Point mutations in a nanobody designed against a FlgN family protein

The target was a FlgN family protein, or possibly one domain of it, from Cellulosilyticum lentocellum, and the binder was a 125-residue nanobody. All structures were computed, and every change in binding reflects a model's assessment of the predicted interface rather than a measurement.

Target sequence: MRRELLEKLLELTKRQEQSIMQSEIDEVINLLEEKQRVMDEIDELNKREHKELSDEEKAILASIQELDEKNRKQFNLELENTKEELRKMRQFKQRDDYYTNPYSQTQEEGLFIDKK

Starting design: QVQLVESGGGSVQAGGSLRLSCAASGRTSRISAMAWFRQAPGKERENVAVINMVTGSTYYAESVKGRFTISRDNAKNTVYLQMNSLKPEDTAVYYCAARVGFRGPQDSPDGYNYWGQGTQVTVSS

A model of the two together, with the target as the first chain:
């Protein structure tokens, strides 16, 4: 029972890695929610049964913790890189607007374009 | 910001082996994945192998599984592709690619924003 829940948690954590590599952010979030439900189920089981973790269960848990930490590092790296790309796009767009031909909205045409 | 240089291409007879190298330079700590792609004349560029630079997990196209191995140098920014049991259909220009930031899927060219110039691999019958 508990071992099967730990194996499911490991599987979900592996699916998170793949979802990050596929840039499927909604799926990463959905998997976090599913992992929370499995963890809650383990917590309820532990309150009723009071069993120490077997060596096998400890190994599975260690694998979950290691991959989860790496997934968090990868997600944060990708997120920070994405934020930096968005900042550069805004700066480039602002500069391009300044370098746009000042006469493209011809002088007489009021084509200026009220933009407010 | 990231530059990639491939090496190790060449000509070999079917059944032979080659090892490709890709050296990354610049802001390499931002790289989350590196991959090999290949393109044969008249065909679209296709993924060969991927390595997750954070987790170390690898992915291979079905056509090369068991024959090709992607690996990386410890603490360095070099990725390798060991190609064994080469077949004439492996003949292509091989490209190294790097991924920085969320983008397309890991097995699509859209998943990568930095590319090397390519290295020719020719496998004769």
């Amino acid at each position: 029972m508990r071992r099967e829940l730990l194996e499911k948690l490991l599987e979900l954590t592996k699916r998170q890695e793949q979802s990050i590599m596929q840039s499927e952010i909604d799926e990463v979030i959905n998997l976090l929610e599913e992992k929370q439900r499995v963890m809650d189920e383990i917590d309820e089981l532990n309150k009723r049964e009071h069993k120490e973790l077997s060596d096998e269960e400890k190994a599975i848990l260690a694998s979950i913790q290691e991959l989860d930490e790496k997934n968090r590092k990868q997600f944060n790296l990708e997120l920070e890189n994405t934020k930096e790309e968005l900042r550069k796009m805004r700066q480039f767009k602002q500069r391009d607007d300044y370098y746009t031909n000042p006469y493209s909205q011809t002088q007489e045409e009021g084509l200026f374009i009220d933009k407010k | 910001q990231v530059q990639l240089v491939e090496s190790g291409g060449g000509s070999v007879q079917a059944g032979g082996s080659l090892r490709l190298s890709c050296a990354a330079s610049g802001r390499t700590s931002r790289i989350s994945a590196m991959a090999w792609f290949r393109q044969a004349p008249g065909k679209e560029r296709e993924n060969v192998a991927v390595i997750n630079m954070v987790t170390g997990s690898t992915y291979y196209a079905e056509s090369v599984k068991g024959r090709f191995t992607i690996s990386r140098d410890n603490a360095k920014n070099t990725v390798y592709l060991q190609m064994n049991s080469l077949k004439p259909e492996d003949t292509a220009v091989y490209y190294c690619a790097a991924r920085v930031g969320f983008r397309g899927p890991q097995d699509s060219p859209d998943g990568y924003n930095y590319w090397g110039q390519g290295t020719q691999v020719t496998v004769s019958s």

Residues are numbered sequentially along each chain, without an antibody numbering scheme. The starting design lay across two largely helical stretches of the target, Glu17 to Ile25 and Leu67 to Lys88. Its CDR1 met the target's Glu78, Asn81, Glu84 and Glu85, CDR2 sat around Glu17 and Gln74, and CDR3 reached from Met21 and Ser23 across to Thr82. Each mutant was made from, and compared with, the best design at that point, termed the current lead.

1. S29D replaced a CDR1 serine that only grazed the target's Leu77. For this binder, the mutation was predicted to help binding, and it was carried forward. Asp29 was just as peripheral, so the contacts did not explain the gain.

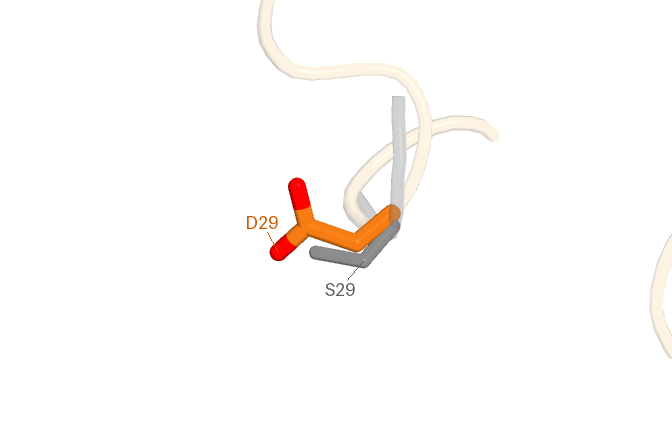
S29D, with no target residue near enough to draw; throughout the close-ups, the old side chain is gray, the new one orange and target residues blue. Only one of the repeated predictions is pictured each time, with dashes for its possible hydrogen bonds; only those that persist from model to model count as bonds in the text.

2. Y59M exchanged a CDR2 tyrosine that had no persistent contact with the target. The binder bearing it was predicted to engage the target about as tightly as the current lead, and Tyr59 was retained. Methionine also made no lasting contact, suggesting that this position contributed little to the interface.

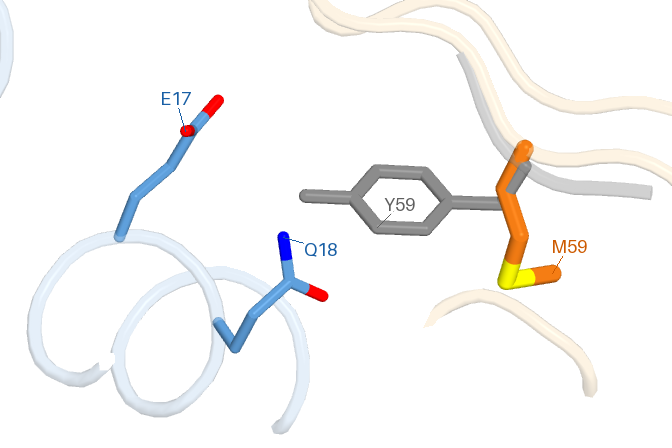
Y59M, shown with the target's Glu17 and Gln18.

3. F102I altered a CDR3 phenylalanine that rested against the target's Ser23, Ile25, Phe75, Glu78 and Leu79 and hydrogen-bonded through its backbone to Thr82. In the model, this was a major setback. Ile102 kept only the Glu78, Leu79 and Thr82 contacts, and hydrogen bonds from the binder's Arg99 to the Met21 backbone and from Gly101 to Glu78 disappeared. Although hydrophobic, isoleucine was probably too short to span both target stretches as the ring had.

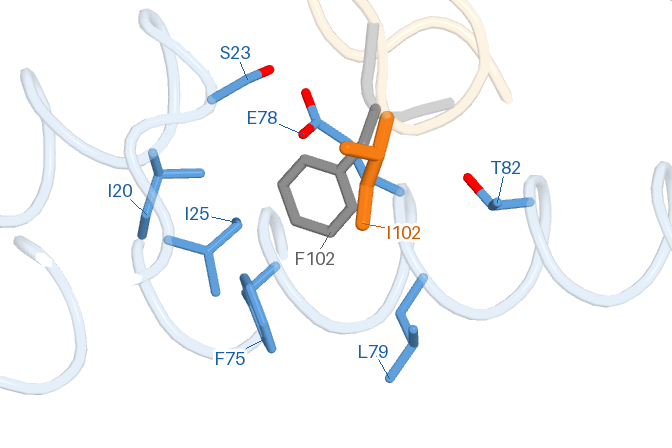
F102I among target residues including Ser23, Ile25, Phe75, Glu78 and Leu79.

4. R99G removed a CDR3 side chain from a position that formed a salt bridge with the target's Glu78 and hydrogen bonds to Ser23 and the Met21 backbone. The mutation was predicted to hinder binding severely. Gly99 held no stable contact, although the binder's Gly104 gained a backbone hydrogen bond to Ser23. Arginine's length and positive charge had presumably tied the two stretches together.

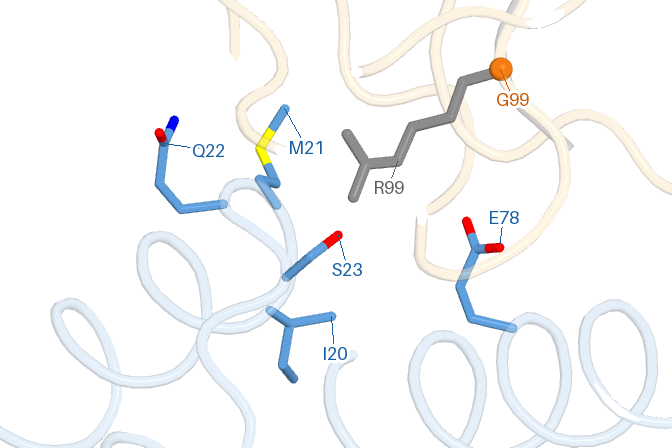
R99G, with the target's Met21, Ser23 and Glu78 among the residues drawn.

5. F102E put an acidic residue in place of the CDR3 ring lying among the target's Ile25, Phe75 and Leu79. This mutant was predicted to engage the target far less tightly than the current lead. Glu102 retained only the backbone hydrogen bond to Thr82, and the same neighbouring bonds were lost as with isoleucine. A carboxylate was probably ill suited to a hydrophobic patch bordered by Glu78, and neither replacement reproduced the ring's packing.

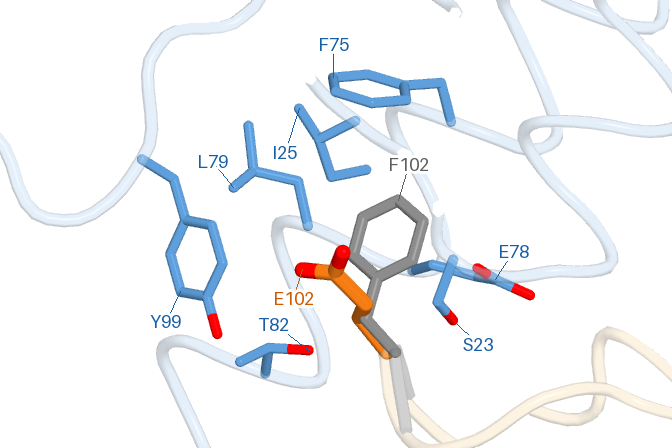
F102E beside target residues including Ile25, Phe75, Glu78, Leu79 and Thr82.

6. S57R substituted arginine for a CDR2 serine that hydrogen-bonded to the target's Glu17. The prediction marked it as a setback. Arg57 lay against Glu17 and formed a salt bridge with it, while the binder's Gly104 gained a backbone bond to Ser23. These contacts did not account for the decline, though a long, flexible side chain may have served less well than a compact hydroxyl.

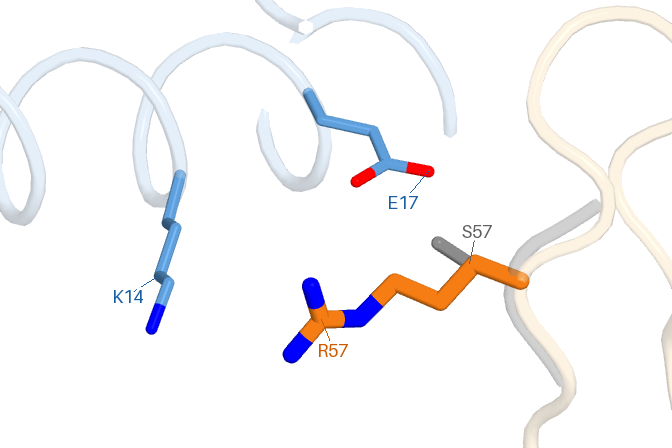
S57R with the target's Lys14 and Glu17.

7. S32E changed a CDR1 serine that sat against the target's Glu78 and hydrogen-bonded to it. For this binder, the mutation was predicted to hinder binding greatly. The mutant could not be placed reliably on the target, so its contacts were unknown. A larger, negatively charged side chain would plausibly have crowded and repelled Glu78.

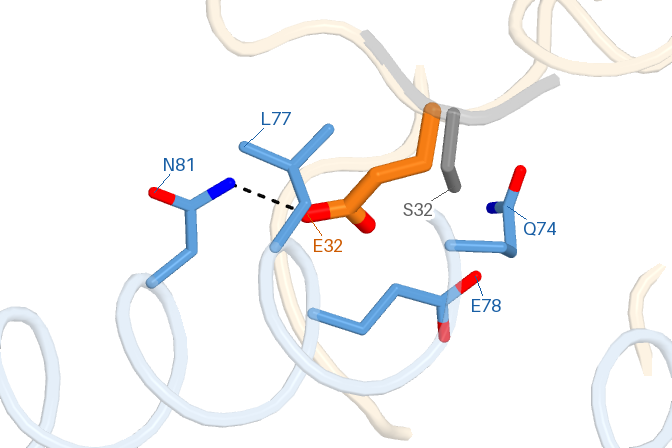
S32E near the target's Gln74, Leu77, Glu78 and Asn81.

8. D29Y returned to CDR1, where the aspartate lay at the margin of the target's Leu77. The binder bearing tyrosine was expected to engage the target less tightly than the current lead, so Asp29 stayed. Tyr29 likewise only brushed Leu77. With all three residues at this position making so little contact, the preference for aspartate may have been indirect, perhaps through loop conformation or overall charge.

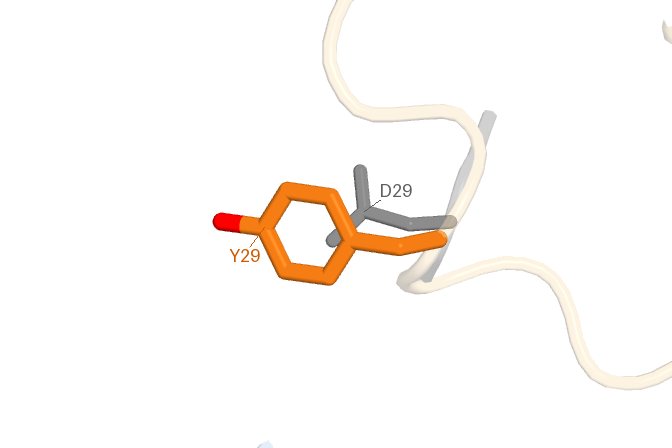
D29Y, with no target residue close enough to be shown.

9. N52A shortened a CDR2 asparagine that hydrogen-bonded to the target's Glu17 and Gln74 and leaned on Met21. The model judged it a likely setback. Ala52 kept only the Met21 contact. The backbones of the binder's Ser32, Val54 and Thr55 gained hydrogen bonds to Gln74, while Gly101 lost its bond to Glu78. The rearrangement apparently could not replace an amide that bridged two helices.

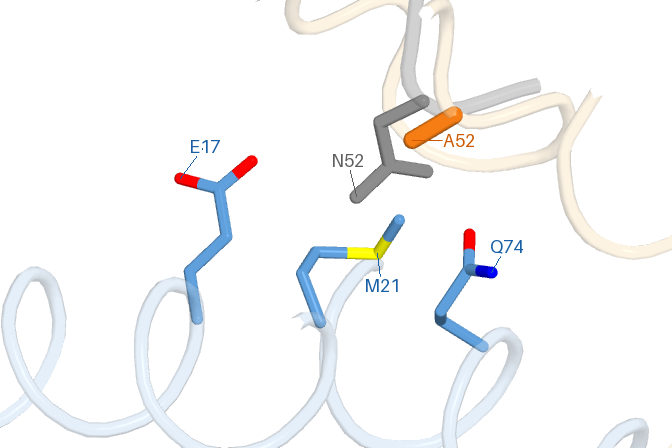
N52A with the target's Glu17, Met21 and Gln74.

10. G101L added a side chain to a CDR3 glycine whose backbone hydrogen-bonded to the target's Glu78. It was predicted to hinder binding severely. Leu101 pressed against Asn81, Thr82 and Glu85. The binder's Val100 traded packing on Asn81 for a backbone hydrogen bond, Gly104 gained one to Ser23, and Arg99 lost its bond to the Met21 backbone. Leucine's bulk may have pushed the loop out of position.

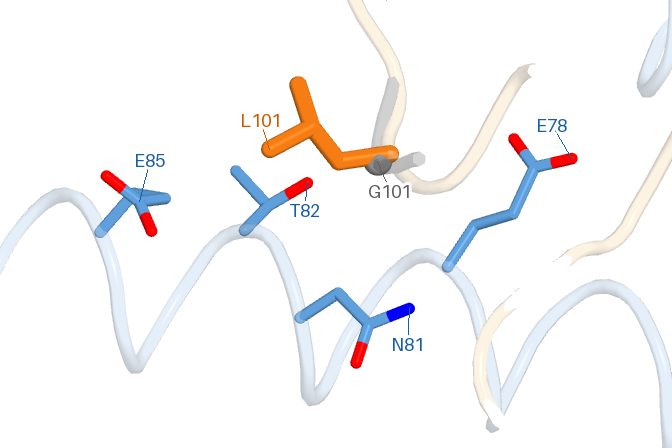
G101L alongside the target's Glu78, Asn81, Thr82 and Glu85.

11. G101A placed a methyl group on the same glycine, whose contact had been the backbone bond to the target's Glu78. This binder was predicted to engage the target more tightly than the current lead, and it became the new lead. Ala101 gave up that bond but nestled against Asn81 and Thr82. The binder's Val100 again traded packing for a hydrogen bond to Asn81, but Arg99 now kept its bonds, added one to the Ile20 backbone and rested on Met21. The space probably accommodated a methyl group but not leucine.

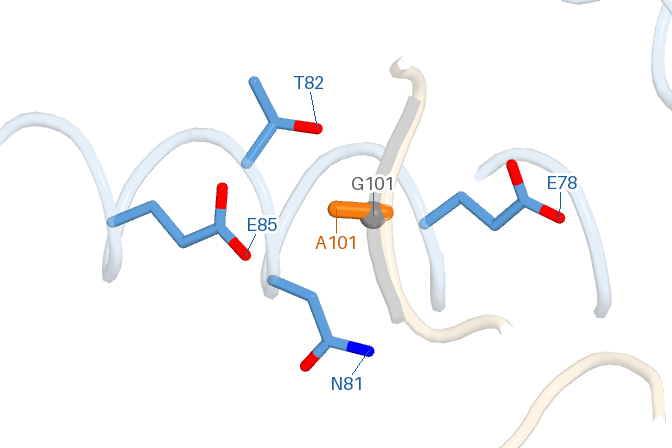
G101A with Glu78, Asn81, Thr82 and Glu85 of the target.

12. I31M replaced a CDR1 isoleucine that scarcely reached the target's Leu77. By prediction, it made little difference, and Ile31 was kept. Met31 was equally marginal, and a like-charge approach between the binder's Arg30 and the target's Lys88 disappeared without evident benefit. Either hydrophobic side chain seemed acceptable here.

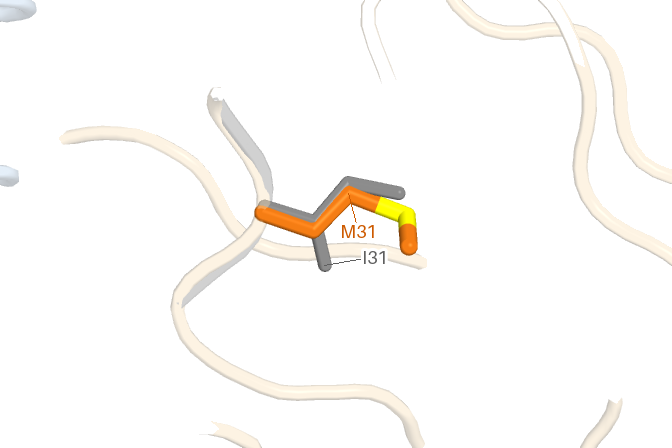
I31M, with no target residue within drawing range.

13. N52S introduced serine at the CDR2 asparagine that linked the target's Glu17 and Gln74 and touched Met21. For this binder, it was predicted to hinder binding greatly. Ser52 bonded only to Gln74, to which the binder's Ser32 also gained a backbone bond. Nearby, the binder's Thr55 lost its hold on Glu17, and Val54 lost contact with Lys70. As with alanine, the side chain was probably too short to bridge both helices.

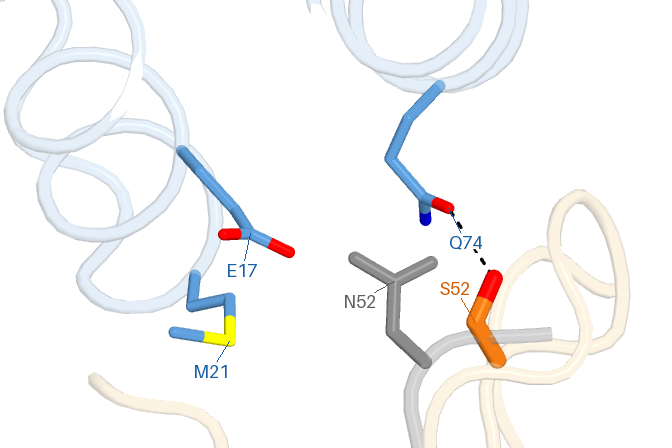
N52S shown with the target's Glu17, Met21 and Gln74.

14. R99P altered the CDR3 arginine that by now contacted the target's Ile20, Met21, Ser23 and Glu78. The mutant was expected to engage the target far less tightly than the current lead. The model found no dependable arrangement for the complex. Like glycine, proline lacked the reach and charge for this network, and its ring may also have distorted the loop.

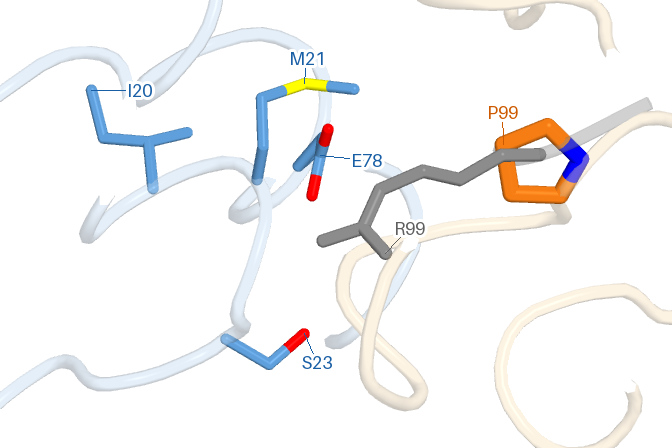
R99P, laid onto the earlier design's pose, with the target's Ile20, Met21, Ser23 and Glu78.

15. R103G removed the side chain of a CDR3 arginine that contacted the target only through a backbone hydrogen bond to Ser23. It was predicted to be an improvement and was carried forward. Gly103 preserved that bond, and the binder's Val100 regained its packing against Asn81. The arginine side chain thus appeared dispensable, and glycine's conformational freedom may have let the loop settle more closely.

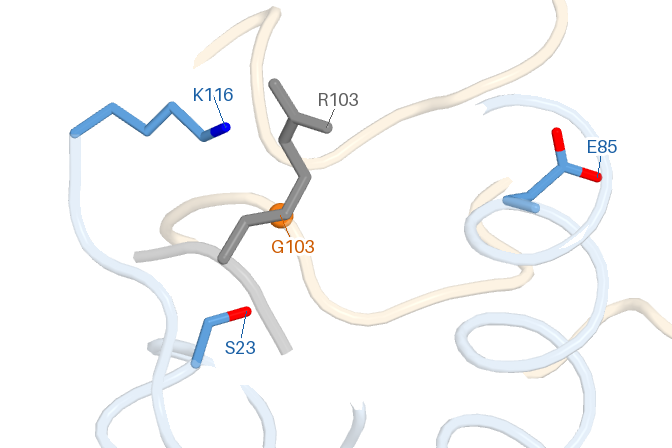
R103G with the target's Ser23, Glu85 and Lys116.

16. T55I exchanged the hydroxyl of a CDR2 threonine that hydrogen-bonded to the target's Glu17 and lay against it and Leu67. The mutation was predicted to hinder binding severely. Ile55 touched Glu17, Lys70 and Gln74 but could not make the hydrogen bond. The binder's Asn52 also lost its bond to Glu17, Val54 its contact with Lys70, and Arg99 its bond to the Met21 backbone. The small polar side chain had probably helped organise the surrounding contacts.

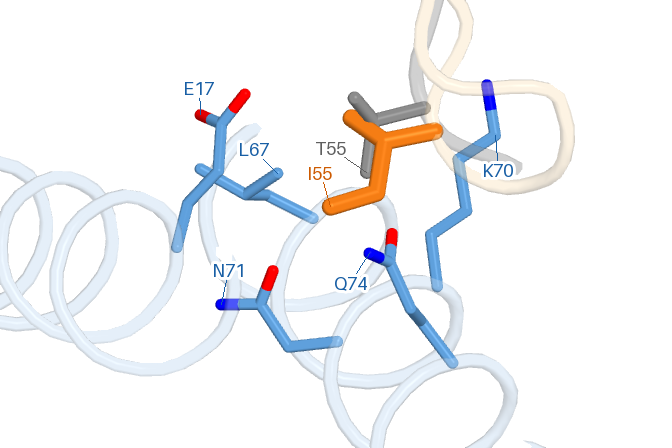
T55I among the target's Glu17, Leu67, Lys70, Asn71 and Gln74.

The best design overall carried S29D, G101A and R103G. Its interface was modelled with confidence, and it was predicted to bind far better than the starting design.

Final design: QVQLVESGGGSVQAGGSLRLSCAASGRTDRISAMAWFRQAPGKERENVAVINMVTGSTYYAESVKGRFTISRDNAKNTVYLQMNSLKPEDTAVYYCAARVAFGGPQDSPDGYNYWGQGTQVTVSS

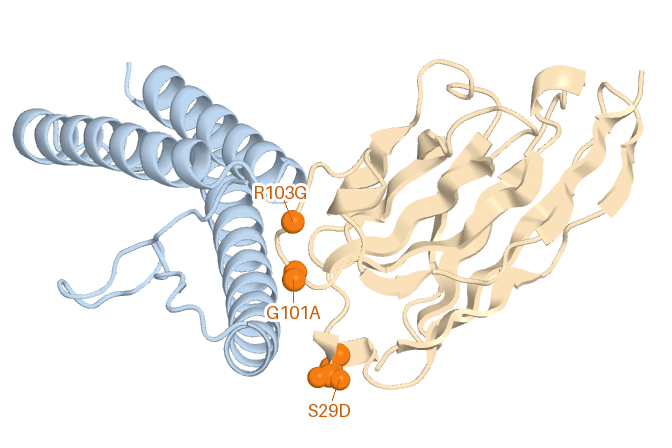
The final complex, with the target in pale blue, the binder in pale orange and side chains differing from the start as orange spheres.

Taken together, the predictions favoured a binder that bridged both stretches of this target. In CDR3, that meant phenylalanine at 102 against the target's Ile25, Phe75 and Leu79, and arginine at 99 linking Glu78 to the Ile20–Ser23 segment, with alanine at 101 and glycine at 103 beside them. In CDR2, they favoured compact hydrogen-bond donors around the target's Glu17, namely Thr55, Ser57 and Asn52, the last also reaching Gln74. In CDR1, they favoured a small hydroxyl at 32 facing Glu78 and, for unclear reasons, aspartate at 29, while binder positions 31 and 59 tolerated methionine. They disfavoured acidic side chains near the target's Glu78, shortening the bridging residues at 52, 99 or 102, adding bulk at 57 or 101, and replacing the hydroxyl at 55 with a hydrophobic group.